# Nanobody variants against a DinB family protein

The target is a DinB family protein from Flavobacterium: MKEIDELINQLEANIEFENLTDLTISKVAVGWHIDHSLKVLNGVIAVLKNSNPEEYKKKFNLMKELIFLLGFIPRGKAKAPKAVRSFEIITKEDLLSQVATAKKSSTEIQNLNSKSFFKHPHFNDLNLKETLYFLKLHTKHHLKIIDDIKKGSK

The starting nanobody, numbered sequentially along its chain, is: QLQLVETGGGLVKPGGSLRLSCVVSGFLYFDFRLAWVRQAPGKELEWVSSIGDFGFFIYYEDSVKGRFTISTDNAKNTLYLQMSSLKPEDTAVYYCARSYDGRGGYDYWGQGTQVTVSS

Predicted structure:
Amino acid sequence: MKEIDELINQLEANIEFENLTDLTISKVAVGWHIDHSLKVLNGVIAVLKNSNPEEYKKKFNLMKELIFLLGFIPRGKAKAPKAVRSFEIITKEDLLSQVATAKKSSTEIQNLNSKSFFKHPHFNDLNLKETLYFLKLHTKHHLKIIDDIKKGSK
Amino acid sequence: QLQLVETGGGLVKPGGSLRLSCVVSGFLYFDFRLAWVRQAPGKELEWVSSIGDFGFFIYYEDSVKGRFTISTDNAKNTLYLQMSSLKPEDTAVYYCARSYDGRGGYDYWGQGTQVTVSS
Repeated sequence: MKEIDELINQLEANIEFENLTDLTISKVAVGWHIDHSLKVLNGVIAVLKNSNPEEYKKKFNLMKELIFLLGFIPRGKAKAPKAVRSFEIITKEDLLSQVATAKKSSTEIQNLNSKSFFKHPHFNDLNLKETLYFLKLHTKHHLKIIDDIKKGSK
Repeated sequence: QLQLVETGGGLVKPGGSLRLSCVVSGFLYFDFRLAWVRQAPGKELEWVSSIGDFGFFIYYEDSVKGRFTISTDNAKNTLYLQMSSLKPEDTAVYYCARSYDGRGGYDYWGQGTQVTVSS
């Protein structure tokens, strides 16, 4: 089963809702959550592909073990934000391009060494299997936020 | 609670360099972006540069590209801004700020550090 492929398809299916917002759920639109999820997917897969498996260092990490056992990423608390001028623009064309890249990258994962790794800043080195589980958790986290935004909008 | 503390500001001549540091405590485990935001006297807050918690989502405002470098040292929970080729227009209070999980804009801020570029 290609669970990552299914998540990419779910992100793609939500592109039509890119401008949808619900400020009680998230201070950014659905399009931001899609863009962020695809950038993490594509960036992390690129890191896996370029890693040297001989440099992988397995190390116990309590936070990782707790989050992986929990099976979802908890949503953090936010304080009232200050306004800052921003010029981040996310277009449908950019989202579709990232989807195409993610679909291609997903097919390339099958050939990677089991000790290909992503150096997670807080979980230490994640091998291939752990990285795929992290990508699943991370993508599902944002898809749940997207779903909540969609439910709050009619 | 998440706390951000900036250091490294000061007075420097045009063309000089400074390195700003921001120590992050009260930790957030992932899915955030850290940014440098500045405010010149009498002006609005202006985004300067940002970095994702994985270190590969690095962005710069156009006027600082090639002169400023954002980086992190996750072992020390520290964000850096290396500033070089400083101009009088870079004079501002520089803030370290956090954006978290799309649930807010910049919701945690440091106290700011003054950078003054003057002859």

All structures and outcomes here are computed, with each verdict resting on how a predicted interface scores and not on an experiment.

## Design 1

What does L28F/D31E/G102A/D107I, spanning CDR1 and CDR3, do to the starting nanobody?

Computed binding goes down. At the start, binder D31 hydrogen-bonds to target H36, H138 and H142, while the backbone of binder G102 bonds to target S26 and K27. A longer acid or an added methyl group could disturb these bonds, but the variant has no reliable pose to show it.

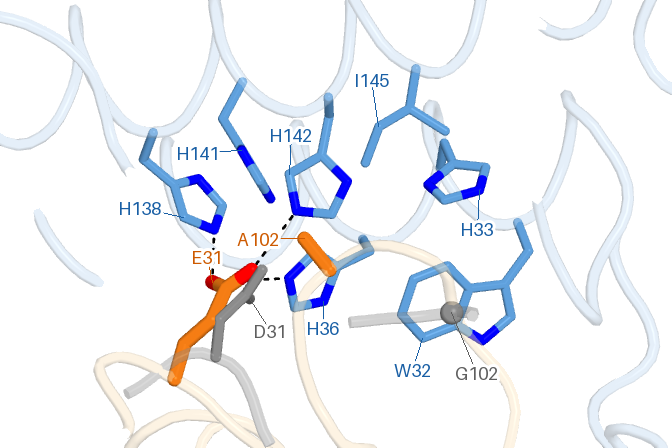
D31E and G102A near target H36, H138 and H142, with old side chains gray, new ones orange and target residues blue. These views use one predicted model apiece and draw its polar contacts as dashes; the description keeps to bonds found in a majority of the models.

## Design 2

How does R33K/Y106P compare with the start?

It is inferior by the score, and its placement is uncertain. In the starting CDR1, R33 forms a salt bridge with target E88. In CDR3, Y106 rests on target V84 and makes a backbone hydrogen bond with target K82. Lysine keeps the charge, so proline, which lacks a backbone NH and an aromatic ring, is the likelier cause.

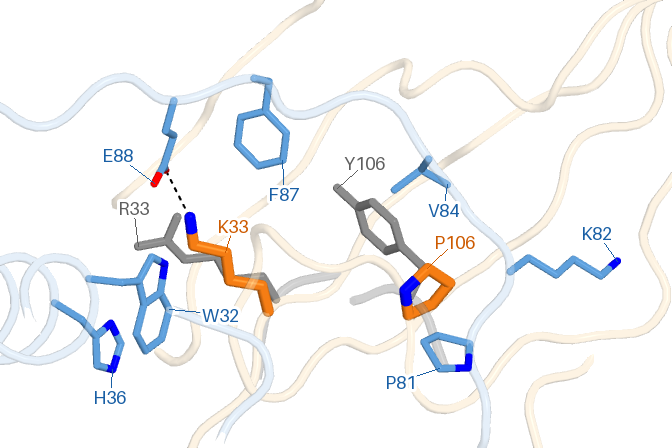
Y106P and R33K with target K82, V84 and E88.

## Design 3

What follows from Y29W/Y100H/R103H?

The score is about level, and the start is kept. Binder residue 29 moves from target M63 and H122 to the target's P74–G76 loop, while binder H100 only grazes target A78. Binder H103 leaves target R75, which carries the same charge as the old arginine, for target E88. Gains and losses may cancel.

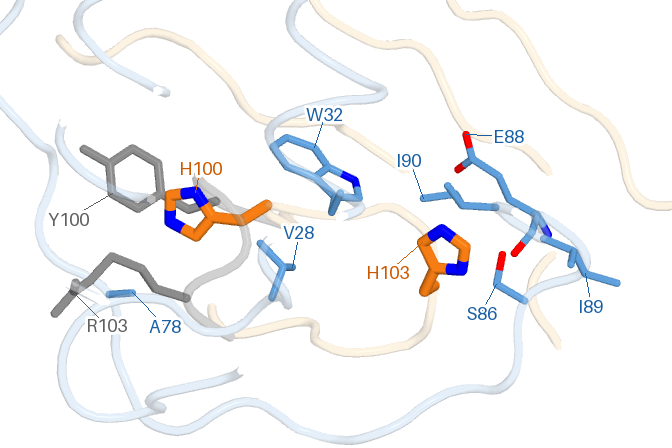
R103H and Y100H near target A78 and E88, with the old binder laid onto the new pose.

## Design 4

What happens when Y29S/F30I/F54D replaces aromatic rings in CDR1 and CDR2?

The design comes out far behind the start, with no dependable pose. Binder F30 originally lies against target I73, F123 and F134, and binder F54 against a patch including target V40, F118 and F134. Burying a charged aspartate in that largely nonpolar patch may be costly, though the changes are not tested separately.

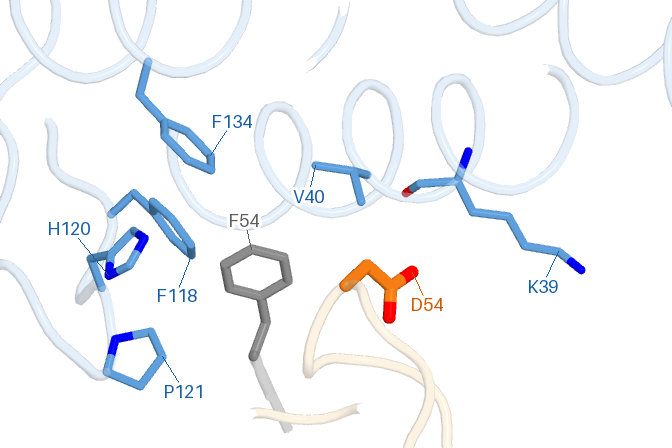
F54D laid onto the earlier pose, beside target V40, F118 and F134.

## Design 5

Where does F27I/L28V/Y29K/G102A stand?

It is far inferior to the start by the score. Binder F27 and Y29 both lean on target M63 beforehand, while binder L28 has no steady partner. G102A again alters a CDR3 glycine whose backbone bonds to the target. The new complex is too uncertain to tell which loop is responsible.

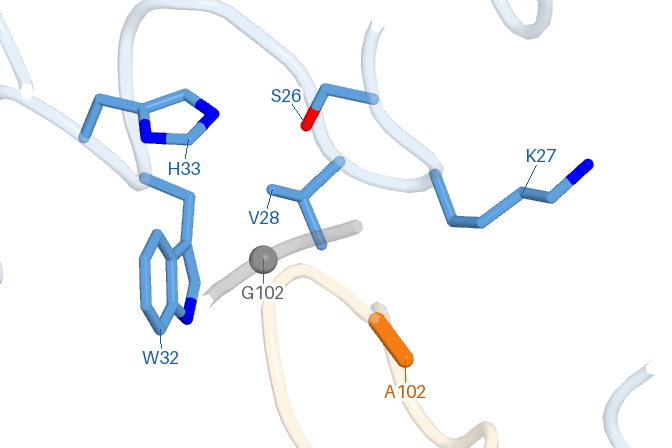
G102A laid onto the earlier pose, near target S26, K27 and V28.

## Design 6

How does the CDR1 pair Y29S/F32L fare?

It comes out behind the start and cannot be placed confidently. Both original residues meet target H122, Y29 through a backbone hydrogen bond and F32 through packing. Shrinking them together may loosen the fit around this target loop.

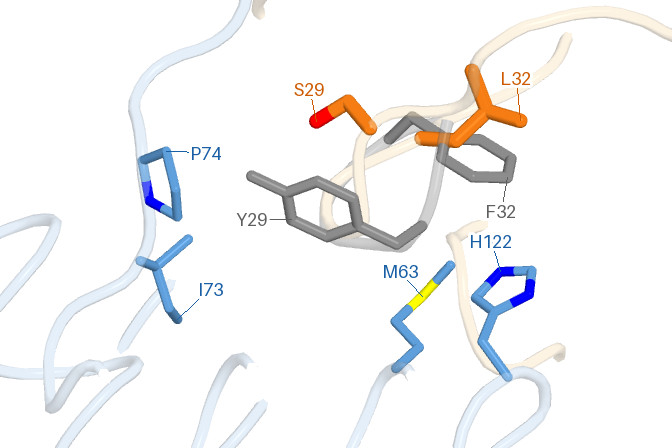
Y29S and F32L laid onto the earlier pose, with target M63 and H122.

## Design 7

What is the effect of L28N/F30M/F54I/Y100L, which touches every CDR?

Computed binding goes down sharply from the start, and no clear pose emerges. The binder gives up the rings that meet target F123 (F30), F118 (F54) and G76 (Y100). Their replacements are still hydrophobic, so shape may matter, as may the polar residue now at binder position 28.

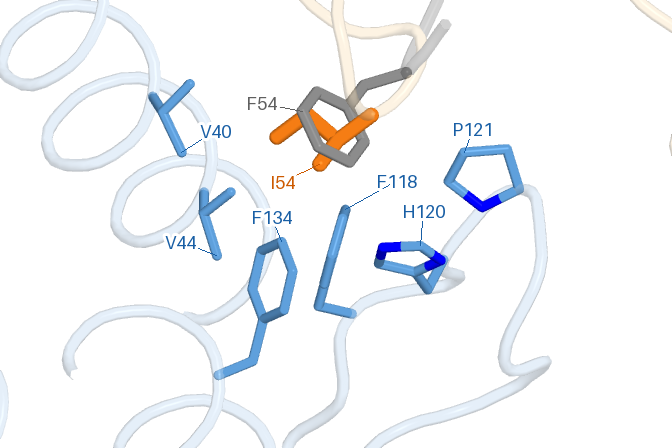
F54I among target V40, F118, P121 and F134.

## Design 8

What about F30V/Y100A/Y106S?

This design falls far behind the start. Small side chains replace the binder rings that sit against target I73 and F123 (F30), G76 (Y100) and V84 (Y106). Less packing in both CDR1 and CDR3 is a plausible cause, although the new contacts cannot be modelled reliably.

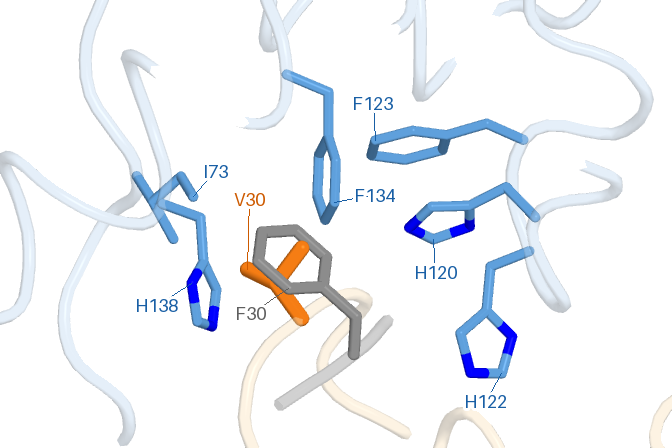
F30V beside target I73, F123 and F134.

## Design 9

How does F30I/D53S/F57S, in CDR1 and CDR2, affect the prediction?

Computed binding goes up greatly, making this the best design so far, and all three changes carry forward. Binder I30 keeps target I73 and F123 and trades F134 for I67. Binder S57 hydrogen-bonds to target H36, whereas the old ring lies on target K39 and V40. Binder S53 has no steady partner.

A small hydroxyl side chain may suit the histidine, but no change is isolated. F30I also appears in design 4, so a losing combination does not condemn each member.

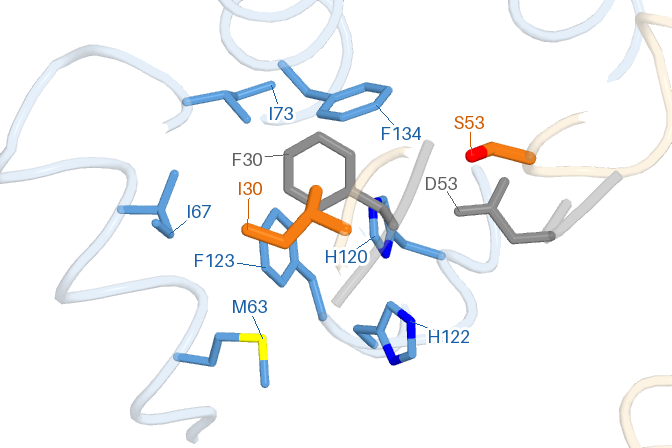
F30I and D53S with target I67, I73, H122 and F123.

## Design 10

What does the CDR3 set D101T/G105D/Y106A do to design 9?

The result is much inferior by the score, with no trustworthy pose. Beforehand, binder D101 hydrogen-bonds to target H141, and binder Y106 engages target K82 and V84. Replacing both, while putting a charge in place of a flexible glycine, may unseat the loop.

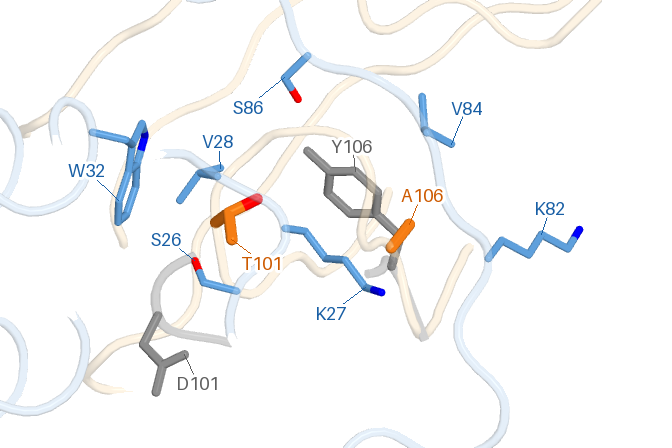
D101T and Y106A laid onto the earlier pose, near target K27, K82 and V84.

## Design 11

What happens when R33I/R103N removes arginines from CDR1 and CDR3?

Computed binding hardly moves, and design 9 stays. Binder I33 lies against target W32 in place of the salt bridge to target E88. Binder N103 only brushes target K27 and V28, giving up the arginine's hydrogen bonds and packing but also its closeness to positive target R75. The new packing and reduced repulsion may offset the losses.

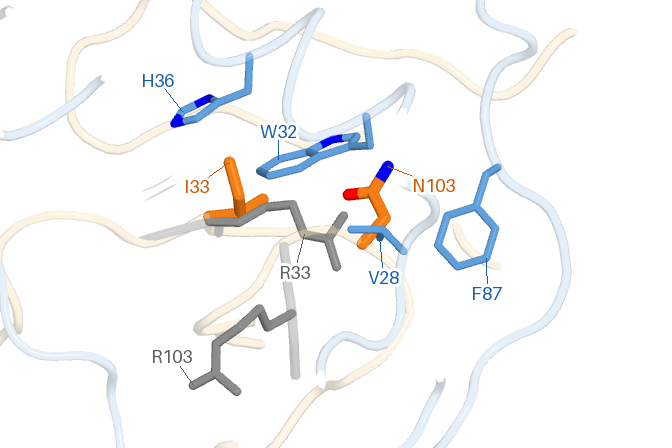
R103N and R33I near target V28 and W32, with the old binder laid onto the new pose.

## Design 12

How does the consecutive CDR3 stretch R103L/G104Q/G105Y/Y106Q perform?

It comes out far behind design 9, and its pose is unresolved. Leucine cannot make an arginine's side-chain hydrogen bonds, and the binder ring resting on target V84 is gone. Binder G104 and G105 hardly touch the target, but they may allow a turn that larger residues resist.

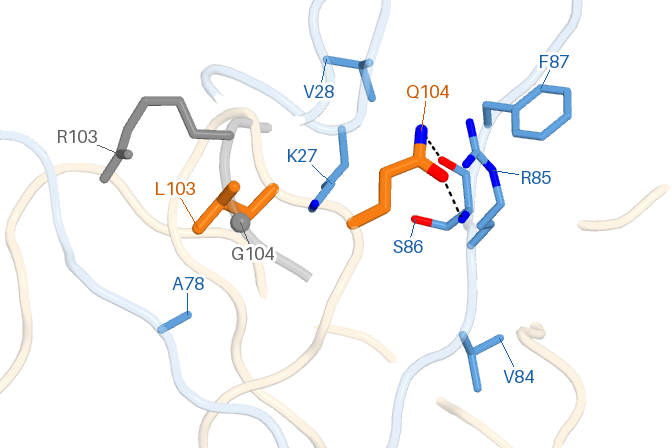
R103L and G104Q with target K27, V28 and A78.

## Design 13

Where does F27T/S53D/F54Q/D107S land against design 9?

It is superior by the score and becomes the best design so far, with all four changes kept. In CDR2, the restored D53 hydrogen-bonds to target H122. In CDR3, S107 bonds to the backbone of target K79, replacing packing on target A78 and P81.

Meanwhile, binder T27 loses target M63 and H122, and binder Q54 only skims the patch around target V40. Binder R33 exchanges its salt bridge for packing on target W32. The new hydrogen bonds may outweigh these lost contacts.

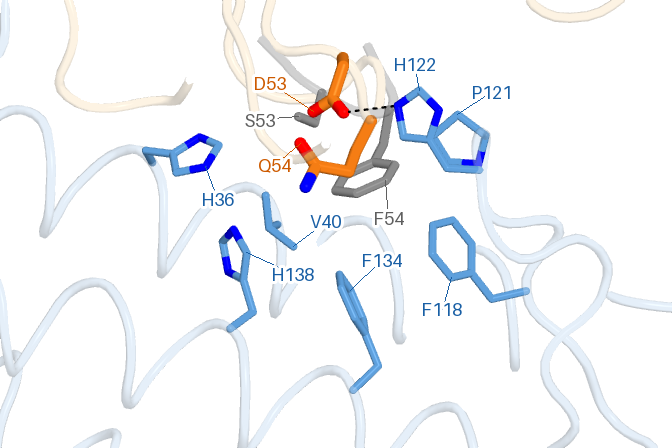
F54Q and S53D with target V40, P121, H122 and F134.

## Design 14

What comes of D31I/R103F, which makes charged positions in CDR1 and CDR3 hydrophobic?

Computed binding drops steeply from design 13, and the pose shifts. Binder I31 settles on target V40, F118 and F134, with only a backbone bond to target H36 in place of the histidine network. Binder F103 finds packing, including target I25 and P81, but loses the arginine's hydrogen bonds. Since position 103 tolerates replacement in designs 3 and 11, losing D31 is the likelier cause.

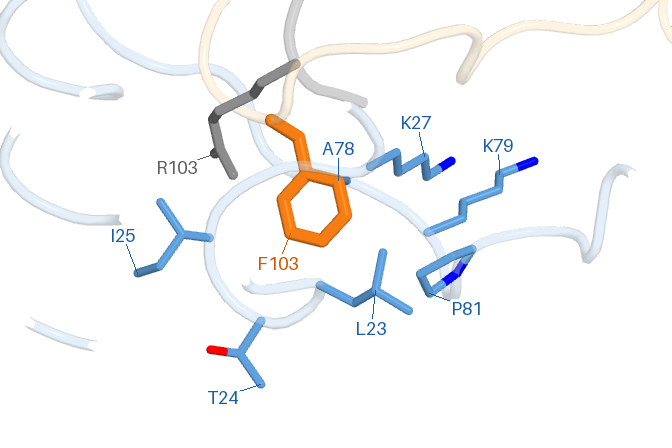
R103F among target T24, I25, K27, A78 and P81.

## Design 15

How does Y29D/D31P/G104P/G105D rank?

It is far inferior to design 13 by the score. Binder D29 loses target P74, and binder P31 meets target I73 instead of the histidines. In CDR3, P104 gains target V28, and D105 lies against target K27, A78 and P81. This packing apparently cannot make up for the lost hydrogen bonds, and the prolines may also strain both loops.

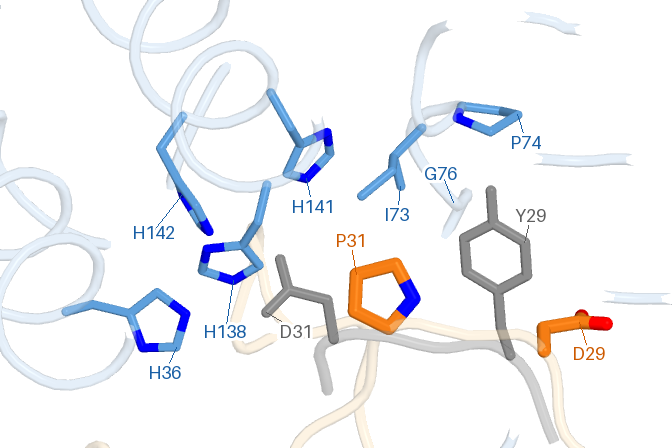
D31P and Y29D with target H36, I73, P74, H138 and H142.

## Design 16

What does Q54F/S107T do by returning a ring to CDR2 and adding a methyl group in CDR3?

The prediction is roughly a tie, so design 13 stays. Binder F54 again packs against target V40, H120, P121 and F134, and binder T107 keeps the backbone bond to target K79. The fuller packing brings no evident gain, suggesting that position 54 accepts either residue here.

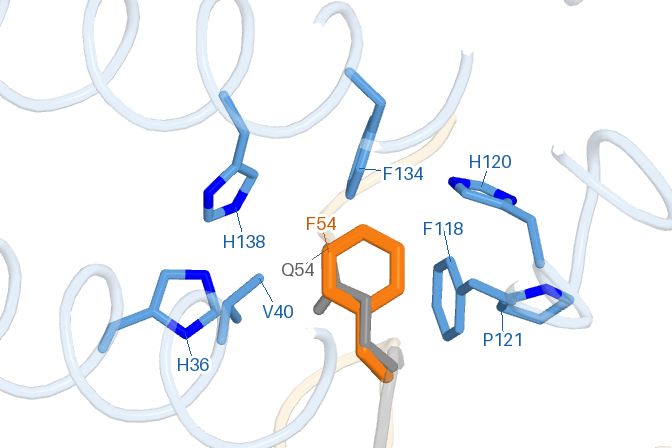
Q54F beside target V40, H120, P121, F134 and H138.

## Design 17

How does T27S/Y29T, in CDR1, compare with design 13?

It comes out ahead, and both changes are kept. Binder S27 lightly touches target M63 and H122, where threonine has no steady contact. Binder T29 gives up the tyrosine's packing and hydrogen bond with target P74 and merely grazes target H122. These contacts do not explain the gain.

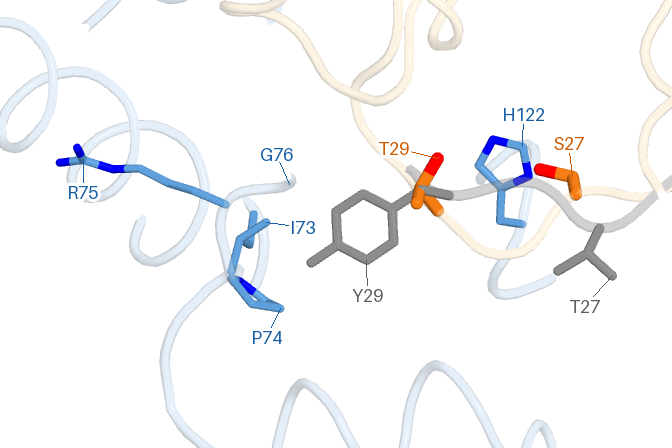
Y29T and T27S near target I73, P74 and H122.

## What the target wants from a binder

Design 17 is the best overall, far ahead of the start by the score and with a confidently predicted interface. It differs from the start by F27S/Y29T/F30I/F54Q/F57S/D107S.

Its sequence is: QLQLVETGGGLVKPGGSLRLSCVVSGSLTIDFRLAWVRQAPGKELEWVSSIGDQGFSIYYEDSVKGRFTISTDNAKNTLYLQMSSLKPEDTAVYYCARSYDGRGGYSYWGQGTQVTVSS

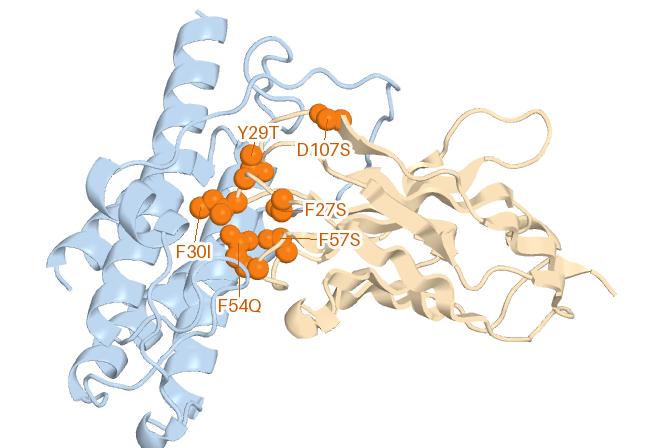
The whole final complex, with the target pale blue, the binder pale orange and side chains that differ from the start as orange spheres.

The predictions favor short polar side chains facing the target's histidines: binder D31 for target H36, H138 and H142, binder S57 for target H36, and binder D53 for target H122. A small hydroxyl residue at binder position 107 suits the backbone of target K79.

Around these bonds, the favored design uses hydrophobic packing. Binder I30 meets target I67, I73 and F123, binder F32 meets target H122, and binder F56 covers the target helix from K39 to V47. Binder R33 and Y59 rest on target W32, while framework V37, L45, W47 and W109 hold the target's K82–E88 loop. Binder Y100, D101 and R103 gather around target G76.

Rings appear dispensable at binder positions 27, 29, 54 and 57, and the arginines at 33 and 103 tolerate some replacements. The predictions disfavor every design that replaces binder D31, Y106 or the glycines at 102, 104 and 105. Those changes always come with others, so the individual costs are uncertain, but they are the first to avoid.